Client: The target is the bacterial thiamine biosynthesis multifunctional protein ThiED.

Target sequence: MSQISSTNSNPNSNPNQPLRPRVLSIAGTDPTGGAGAQADLKSIMAAGGYGMSVITALVAQNTQGVREIHTPPLDFLRAQLDSVFDDVTVDAVKIGMLGDTQTIQTVRDYLQNHQVTTVLDPVAVASSGDRLLTADAEDALRDFAAASSVVTPNLPELALLTKTDIASSEQDAVDIAAKWARETDTTVIVKLGHLAGPEAGNIAVSPNGQTHKVSSPRVETKNTHGTGCSLSSALATRLGAGDSLENALEWSTKWLNEAIANADKLLVGQGHGPVDHSVRLF

Starting minibinder: SKEKDEEKTKKMKEFSKEAKEELRQKVKDKKDGKEGGISESEFYVEYEIMAKKFLDEMWDKGYRFQMN

Predicted starting complex, target first:
């Protein structure tokens, strides 16, 4: 029997599933292309999706740091969201940098009116070490995370979201995530990259207490700019395609590991360079 | 090797303990009205900033941590 995707000339009018999941990135920019909305669009495409972008902040950054942040008026943020949601059926949303309390609340209030899978990367600090989240915005970020379908914290971010001590072992991280996931009915993807053990990887912790670990070999490189953006965007895309959580995490974790393993050849910038989003293309 | 992984784990644990102690003192300082303190809501972001700086410094010294 023929596959339904061959008829996808107008995805908003077609009752069959679209050929490609339509995935919206809500994030800040990186004009050097390694993180932010740029990395999100590259990662969505690599994961087989059709990428769209709403910009929360114009972040003048590169591989060495953040120079300037320009946050557009909230009415403009709403206009971007309306431009997408009025015209396009969205299959999944990846949320990256939100920056401040008003932006967080505006996006949360907007998405409450749309039944769509949401993947939050609760990013607070750029790979350069520069702050991206204002000091007063932590409670708003916690509320946003609890309303999301999936959150993808690293260990400091997990502690931020849960108001706990920063985990020093995989088991401590899983225990913290499991309690929070149960309380909020939100899936947690714990990123293990900050642990110094023999493996890298990610653990999905579901509200029902089930866990699924995807391990990857550690890659020795500083060229890891945008890995959080890339993982969460790829994950959102696979979920938007209808993959199980386990398969979506498997795909995104292994793809990202390949992208990191090939990062050193890109020669983009002199700081923490980007990963190779095109690793499986050529 | 396991020996190098154990050394990296020890250095990360030492960093984490010292960073948490410093930041807890700064939170207390702010509650006491002393200069140089931070609010409780600033603790986690400040820790993440310190951790990224620590890992970058360790890379320059020849240690290899994944920095994501």
């Amino acid at each position: 029997m023929s596959q339904i995707s061959s008829t996808n000339s107008n995805p908003n009018s077609n009752p069959n599933q679209p050929l490609r999941p339509r995935v919206l990135s809500i994030a800040g920019t990186d004009p050097t292309g390694g993180a932010g909305a740029q990395a999100d669009l590259k990662s969505i495409m690599a994961a087989g999706g059709y990428g769209m972008s709403v910009i929360t902040a114009l972040v003048a950054q590169n591989t060495q740091g953040v120079r300037e942040i320009h946050t557009p008026p909230l009415d403009f943020l709403r206009a971007q969201l309306d431009s997408v949601f009025d015209d396009v059926t969205v299959d999944a949303v990846k949320i990256g940098m939100l920056g401040d309390t008003q932006t967080i609340q505006t996006v949360r209030d907007y998405l409450q009116n749309h039944q769509v899978t949401t993947v939050l990367d609760p990013v607070a600090v750029a790979s350069s070490g520069d702050r991206l989240l204002t000091a007063d915005a932590e409670d708003a970020l916690r509320d946003f995370a609890a309303a999301s379908s999936v959150v993808t914290p690293n260990l400091p971010e997990l502690a931020l979201l849960t108001k706990t001590d920063i985990a020093s072992s995989e088991q401590d991280a899983v225990d913290i995530a499991a309690k929070w996931a149960r309380e909020t009915d939100t899936t947690v993807i714990v990123k293990l990259g900050h642990l110094a053990g023999p493996e890298a990887g990610n653990i999905a912790v579901s509200p029902n207490g089930q866990t699924h670990k995807v391990s990857s070999p550690r890659v020795e490189t500083k060229n890891t700019h945008g890995t959080g953006c890339s993982l969460s965007s790829a994950l959102a895309t696979r979920l938007g395609a209808g993959d199980s959580l386990e398969n979506a995490l498997e795909w995104s974790t292994k793809w990202l590991n390949e992208a990191i393993a090939n990062a050193d050849k890109l020669l983009v910038g002199q700081g923490h360079g980007p990963v190779d989003h095109s690793v499986r293309l050529f | 090797s396991k020996e190098k992984d154990e050394e990296k784990t020890k250095k990360m644990k030492e960093f984490s303990k010292e960073a948490k102690e410093e930041l807890r003192q700064k939170v207390k300082d702010k509650k006491d009205g002393k200069e140089g303190g931070i609010s409780e809501s600033e603790f986690y972001v400040e820790y993440e900033i310190m951790a990224k700086k620590f890992l970058d410094e360790m890379w320059d010294k020849g240690y290899r941590f994944q920095m994501n």

Consultant: Every structure described here, and every gain, loss or tie in binding, is computed rather than measured.

Client: Valine in place of the binder's Asp5: keep or toss?

Consultant: Either would do, as predicted binding hardly moves, so the parent stays. In the first helix, Asp5 only grazes the target's Ala196, Gly197 and Pro198, and valine just brushes Gly197. There seems little to lose at this edge.

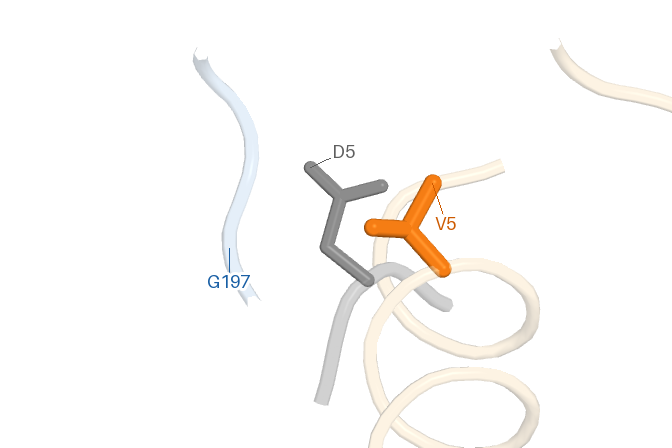
Valine in place of Asp5 near Gly197, with the old side chain gray, the new one orange and the target blue. Each close-up shows one of several predicted models, with close polar atoms joined by dashes; some don't hold up in repeat predictions, and the text doesn't count them.

Client: With leucine in place of Tyr44, does binding go down?

Consultant: Yes, the prediction drops sharply. Tyr44, in the second helix, lies against the target's Ala159, Leu160 and Lys163 and hydrogen-bonds to the Thr164 backbone. Leucine still meets Ala159 and Leu160 and adds Ile166, but loses the rest. Hydrophobicity alone apparently cannot replace the long aromatic side chain.

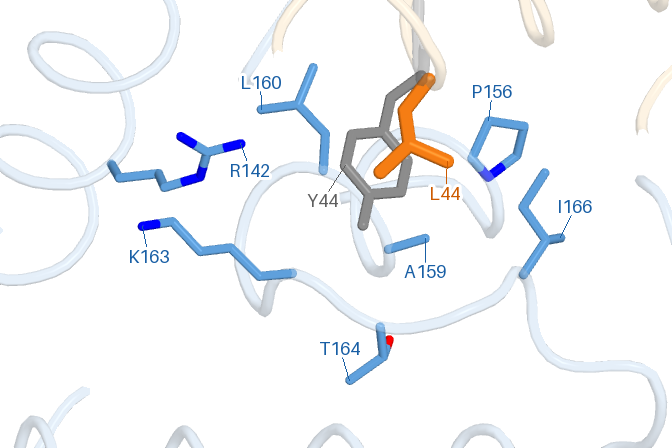
Leucine in place of Tyr44, with target residues including Ala159, Leu160, Lys163, Thr164 and Ile166.

Client: Does lysine in place of Tyr44 strengthen or weaken the complex?

Consultant: It is predicted to weaken it greatly, leaving no reliable binding pose. A flexible, charged chain is probably a poor substitute for a ring on the target's nonpolar Ala159 and Leu160.

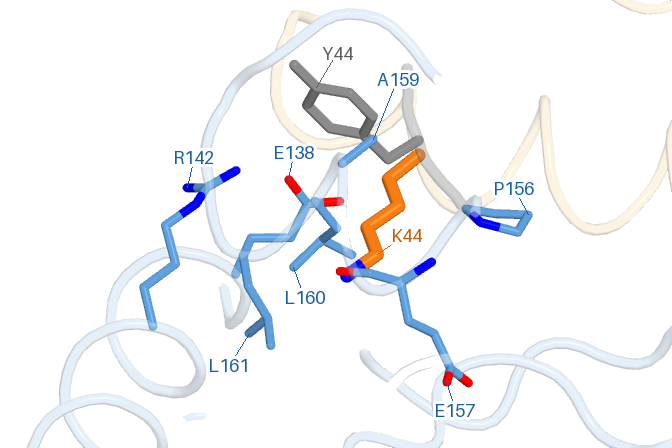
Lysine in place of Tyr44, overlaid on the parent's pose near the target's Arg142, Ala159 and Leu160.

Client: Valine in place of Glu42: stronger or weaker?

Consultant: Stronger, by prediction, and this becomes the parent. Both residues rest on the target's Ala135 from the loop before the second helix, and a small uncharged side chain may suit that methyl group better. Farther off, the binder's Phe65 and Gln66 gain hydrogen bonds to the backbone of the target's Thr221 and Val219, so the benefit may not be purely local.

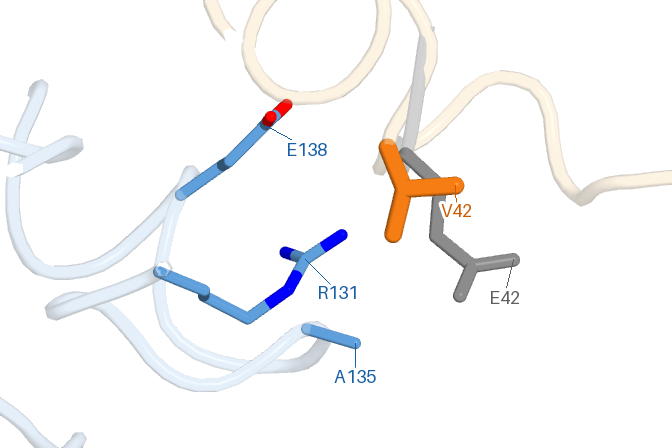
Valine in place of Glu42, with the target's Arg131, Ala135 and Glu138.

Client: Would histidine in place of Arg24, arginine in place of Tyr44 and glutamate in place of Tyr47 together hurt binding?

Consultant: Yes, they are predicted to hurt badly, and no dependable pose emerges. In the parent, Arg24 forms a salt bridge with the target's Asp165, while the tyrosines cover its Pro156, Ala159, Leu160 and Ile166. Putting charges on that nonpolar patch is a plausible cause, but the edits cannot be judged separately.

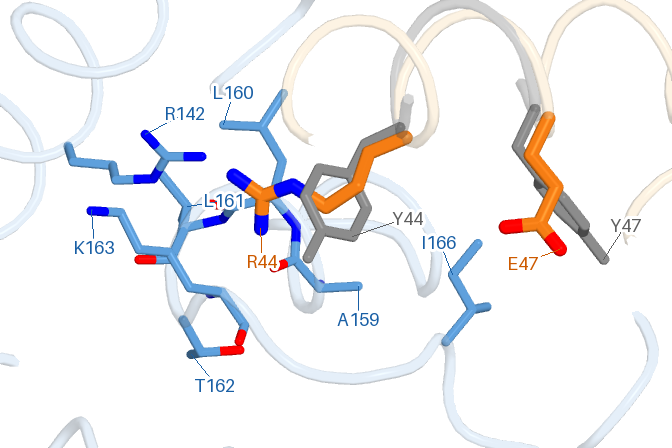
Arginine in place of Tyr44 and glutamate in place of Tyr47, overlaid on the parent's pose near the target's Ala159, Leu160 and Ile166.

Client: Threonine in place of Glu46, tryptophan in place of Tyr47 and tyrosine in place of Asp56: keep or toss?

Consultant: Toss; predicted binding is far worse and the pose is uncertain. These second-helix residues supplied a salt bridge to the target's Arg131, packing against Pro156 and Ile166, and a hydrogen bond to His272, respectively. Lost charge pairing or added bulk could be responsible.

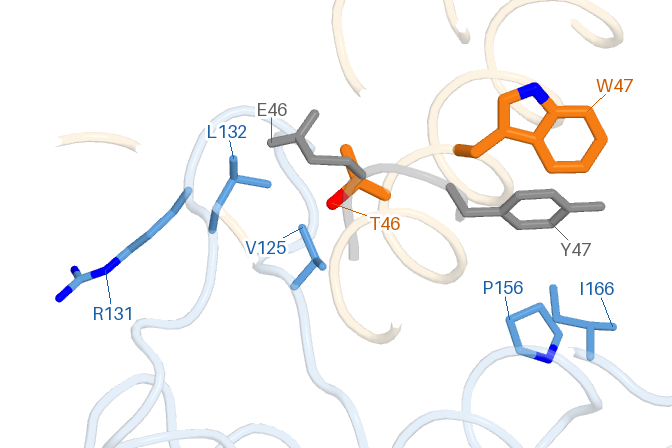
Tryptophan in place of Tyr47 and threonine in place of Glu46, with the target's Arg131, Pro156 and Ile166.

Client: Does binding fall with histidine in place of Asn68?

Consultant: Yes, steeply in the prediction. Asn68 ends the binder's tail, hydrogen-bonding to the target's Thr227 and, through its backbone, to His194 and Thr224. Histidine lies against Thr224, Thr227 and Ile260 but makes none of those bonds. The ring may unseat the tail, since the binder's Phe65 also loses its backbone bond to the target's Thr221.

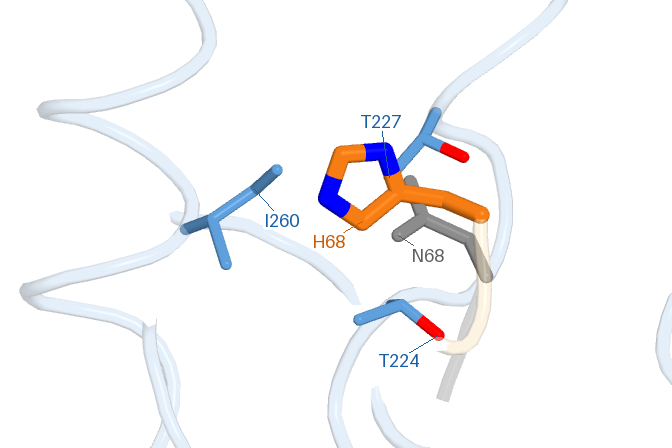
Histidine in place of Asn68, with the target's Thr224, Thr227 and Ile260.

Client: Does tryptophan in place of Tyr44 strengthen or weaken the complex?

Consultant: It weakens it in the model, though less drastically than leucine or lysine did. Tryptophan still covers the target's Ala159 and Leu160, but the hydrogen bond to Thr164 goes, as do the binder's Arg24 bridge to Asp165 and Tyr47 contact with Pro156. An aromatic ring seems to suit the site, but this larger one may displace its neighbors.

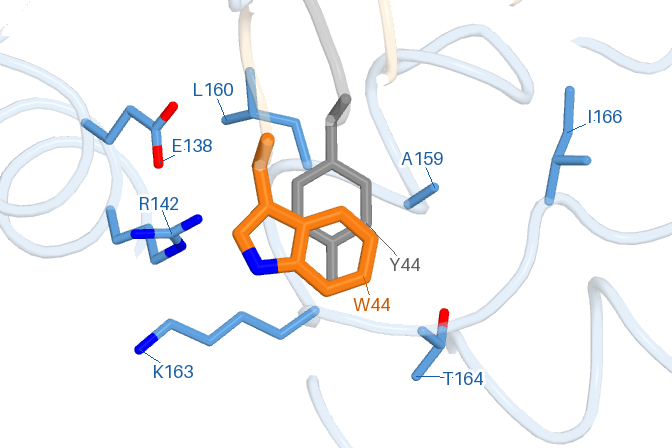
Tryptophan in place of Tyr44, with target residues including Ala159, Leu160, Lys163 and Thr164.

Client: Is binding stronger or weaker with leucine in place of Ser41?

Consultant: Weaker, as computed. This loop serine scarcely reaches the target's Ala135 and Glu138, whereas leucine presses against both and against Leu160. However, the binder's Val42 loses the target's Ala135, and its Lys20 loses a salt bridge to Asp165. The extra bulk may cost more nearby than it gains.

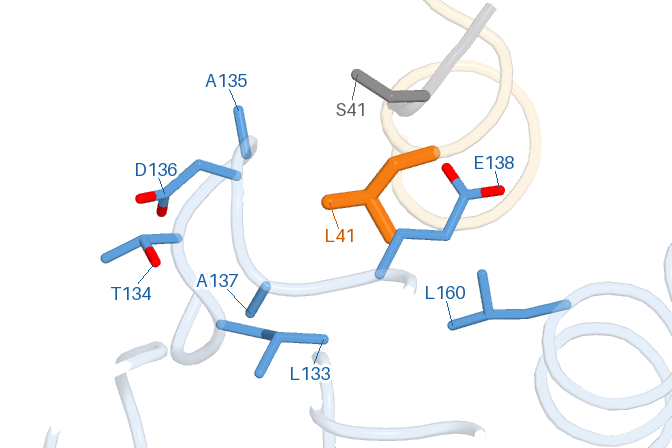
Leucine in place of Ser41, with the target's Ala135, Glu138 and Leu160.

Client: Would tyrosine in place of Glu48 hurt binding?

Consultant: No, it is predicted to help, and it gives the next parent. Glu48, in the second helix, touches the target's Val125 and Pro156 and hydrogen-bonds to Asn154, but sits near the like-charged Glu157. Tyrosine keeps those contacts and packs against Glu157, probably relieving repulsion. The gain comes although the binder's Arg24 bridge and Tyr44 bond to the target's Thr164 disappear, so neither looks essential.

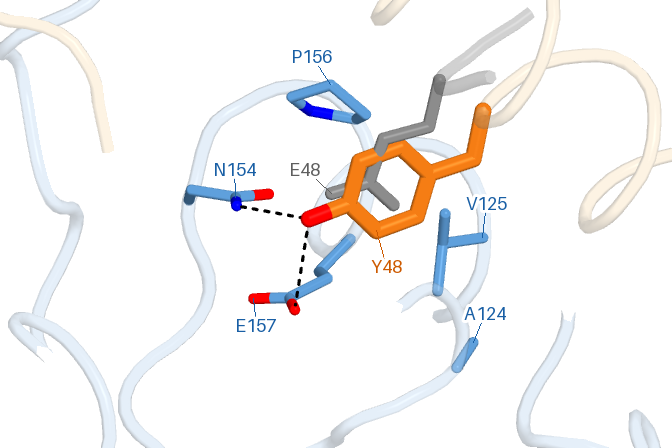
Tyrosine in place of Glu48, with the target's Val125, Asn154, Pro156 and Glu157.

Client: Phenylalanine in place of Lys8, threonine in place of Val42 and tyrosine in place of Leu55: keep or toss?

Consultant: Keep; predicted binding improves, and all three enter the parent. Phe8 trades lysine's hydrogen bond to the target's His194 backbone for packing on Leu195, while retaining Ala196. Thr42 stays on Ala135, adding a backbone hydrogen bond there and a hydrogen bond to Arg131. Tyr55 keeps leucine's contact with His194 and also reaches Pro156. Each looks useful, but none can be credited alone.

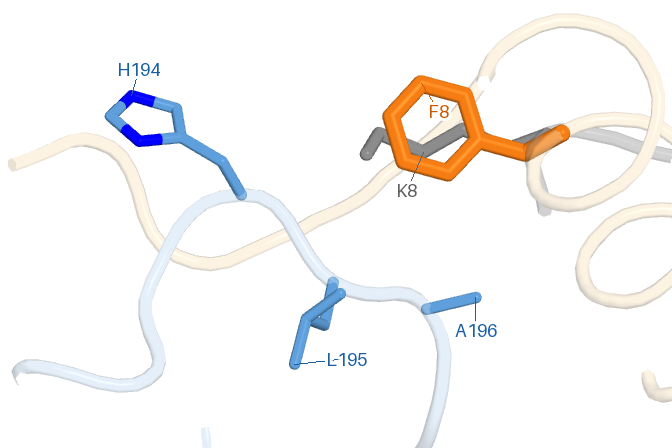
Phenylalanine in place of Lys8, with the target's His194, Leu195 and Ala196.

Client: With histidine in place of both Tyr55 and Met67, and serine in place of Asn68, does binding go down?

Consultant: Yes, a long way in the prediction. His55 loses the target's Pro156 and only skims His194. His67 keeps Lys222 but gives up Thr224, and Ser68 lacks asparagine's backbone bonds to Asn154 and His194. Helix and tail both seem to loosen, though each edit's share is unknown.

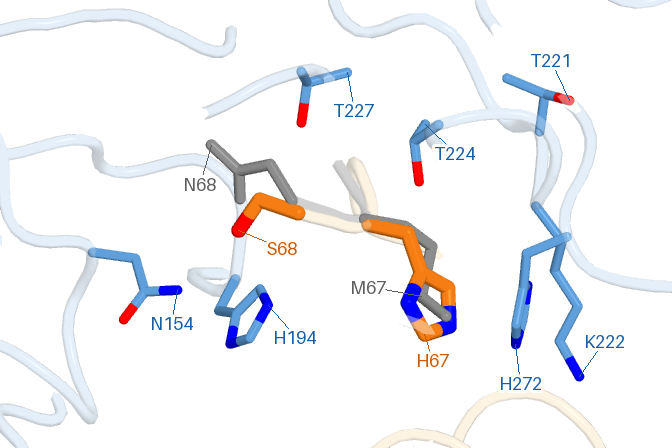
Histidine in place of Met67 and serine in place of Asn68, with the target's Asn154, His194, Lys222 and Thr224.

Client: Do alanine in place of Val45, lysine in place of Tyr48 and leucine in place of Tyr55 strengthen or weaken the complex?

Consultant: Together they weaken it severely in the model. Alanine loses valine's packing against the target's Arg131, Leu133 and Glu138, and Leu55 falls short of Pro156. Lys48 gains a salt bridge to Glu157 but drops the hydrogen bond to Asn154. The charge pair apparently cannot offset the combined losses.

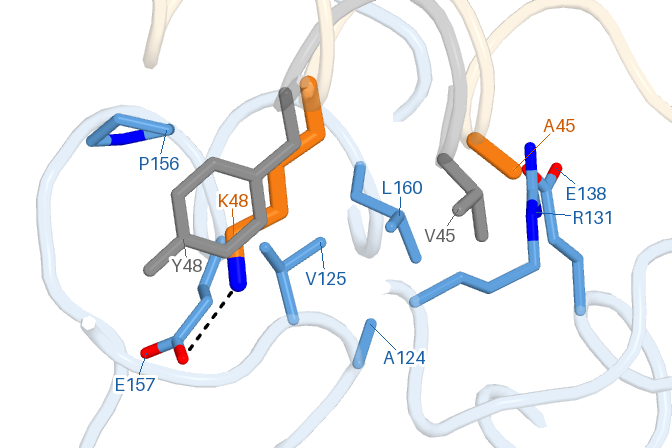
Lysine in place of Tyr48 and alanine in place of Val45, with the target's Val125, Arg131, Glu138, Pro156 and Glu157.

Client: Aspartate in place of Ser16: stronger or weaker?

Consultant: Much weaker, by prediction. Ser16, in the first helix, hydrogen-bonds to the backbone of the target's Ile166. Aspartate loses that bond and hardly meets Ser168, while the binder's Phe8 leaves the target's Leu195 and Ala196. The larger, charged side chain may push the helix out of position.

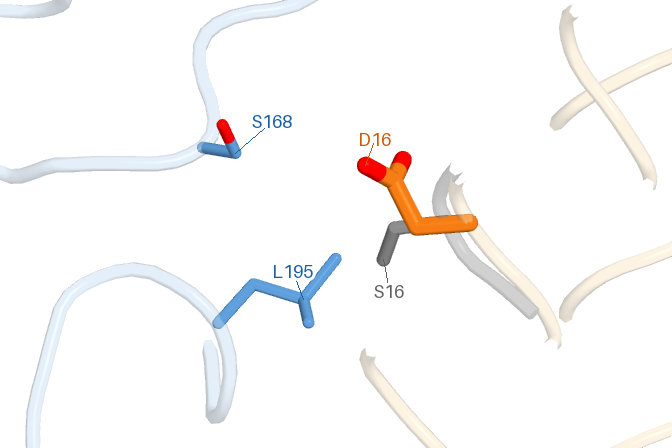
Aspartate in place of Ser16, with the parent overlaid on the new pose near the target's Ser168 and Leu195.

Client: Would glutamate in place of Asp5 hurt binding?

Consultant: No, little effect is expected, so the parent stays. Asp5 now touches the target's Ala196 and hydrogen-bonds to the Gly197 backbone; glutamate rests against both without that bond. As with valine, the position appears tolerant.

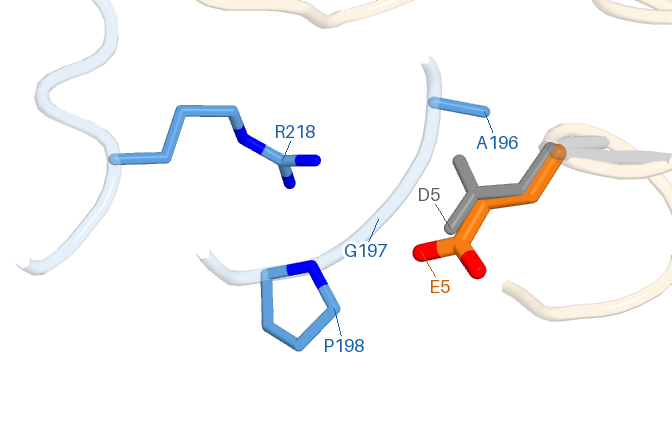
Glutamate in place of Asp5, with the target's Ala196, Gly197, Pro198 and Arg218.

Client: Which design comes out best overall?

Consultant: The current parent, which differs from the start by Phe8, Thr42, Tyr48 and Tyr55. It is predicted to bind far better, with a confidently modelled interface.

Final sequence: SKEKDEEFTKKMKEFSKEAKEELRQKVKDKKDGKEGGISESTFYVEYYIMAKKFYDEMWDKGYRFQMN

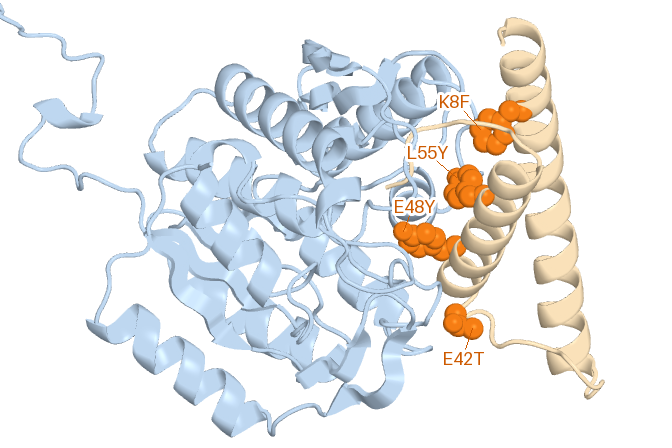
The final complex, with the target pale blue, the binder pale orange and the side chains changed from the start as orange spheres.

Client: What does this target want from a binder?

Consultant: The predictions favor a second helix that lays tyrosines across the target's surface from Pro156 to Ile166. The clearest evidence is for the binder's Tyr44 on Ala159 and Leu160, and for its Tyr48 replacing an acid beside Glu157. They also favor a small uncharged residue at binder position 42, serine at 16 and 41, and a tail ending in asparagine that hydrogen-bonds near the target's His194.

The binder's Phe8, Val45, Glu46, Tyr47, Tyr55 and Met67 belong to the favored interface too, though their support comes only from combined edits. Position 5 tolerates change. The predictions argue against leucine, lysine or tryptophan at 44, negative charge at 16 or 48, and extra bulk at 41 or 68, even when it brings new contacts.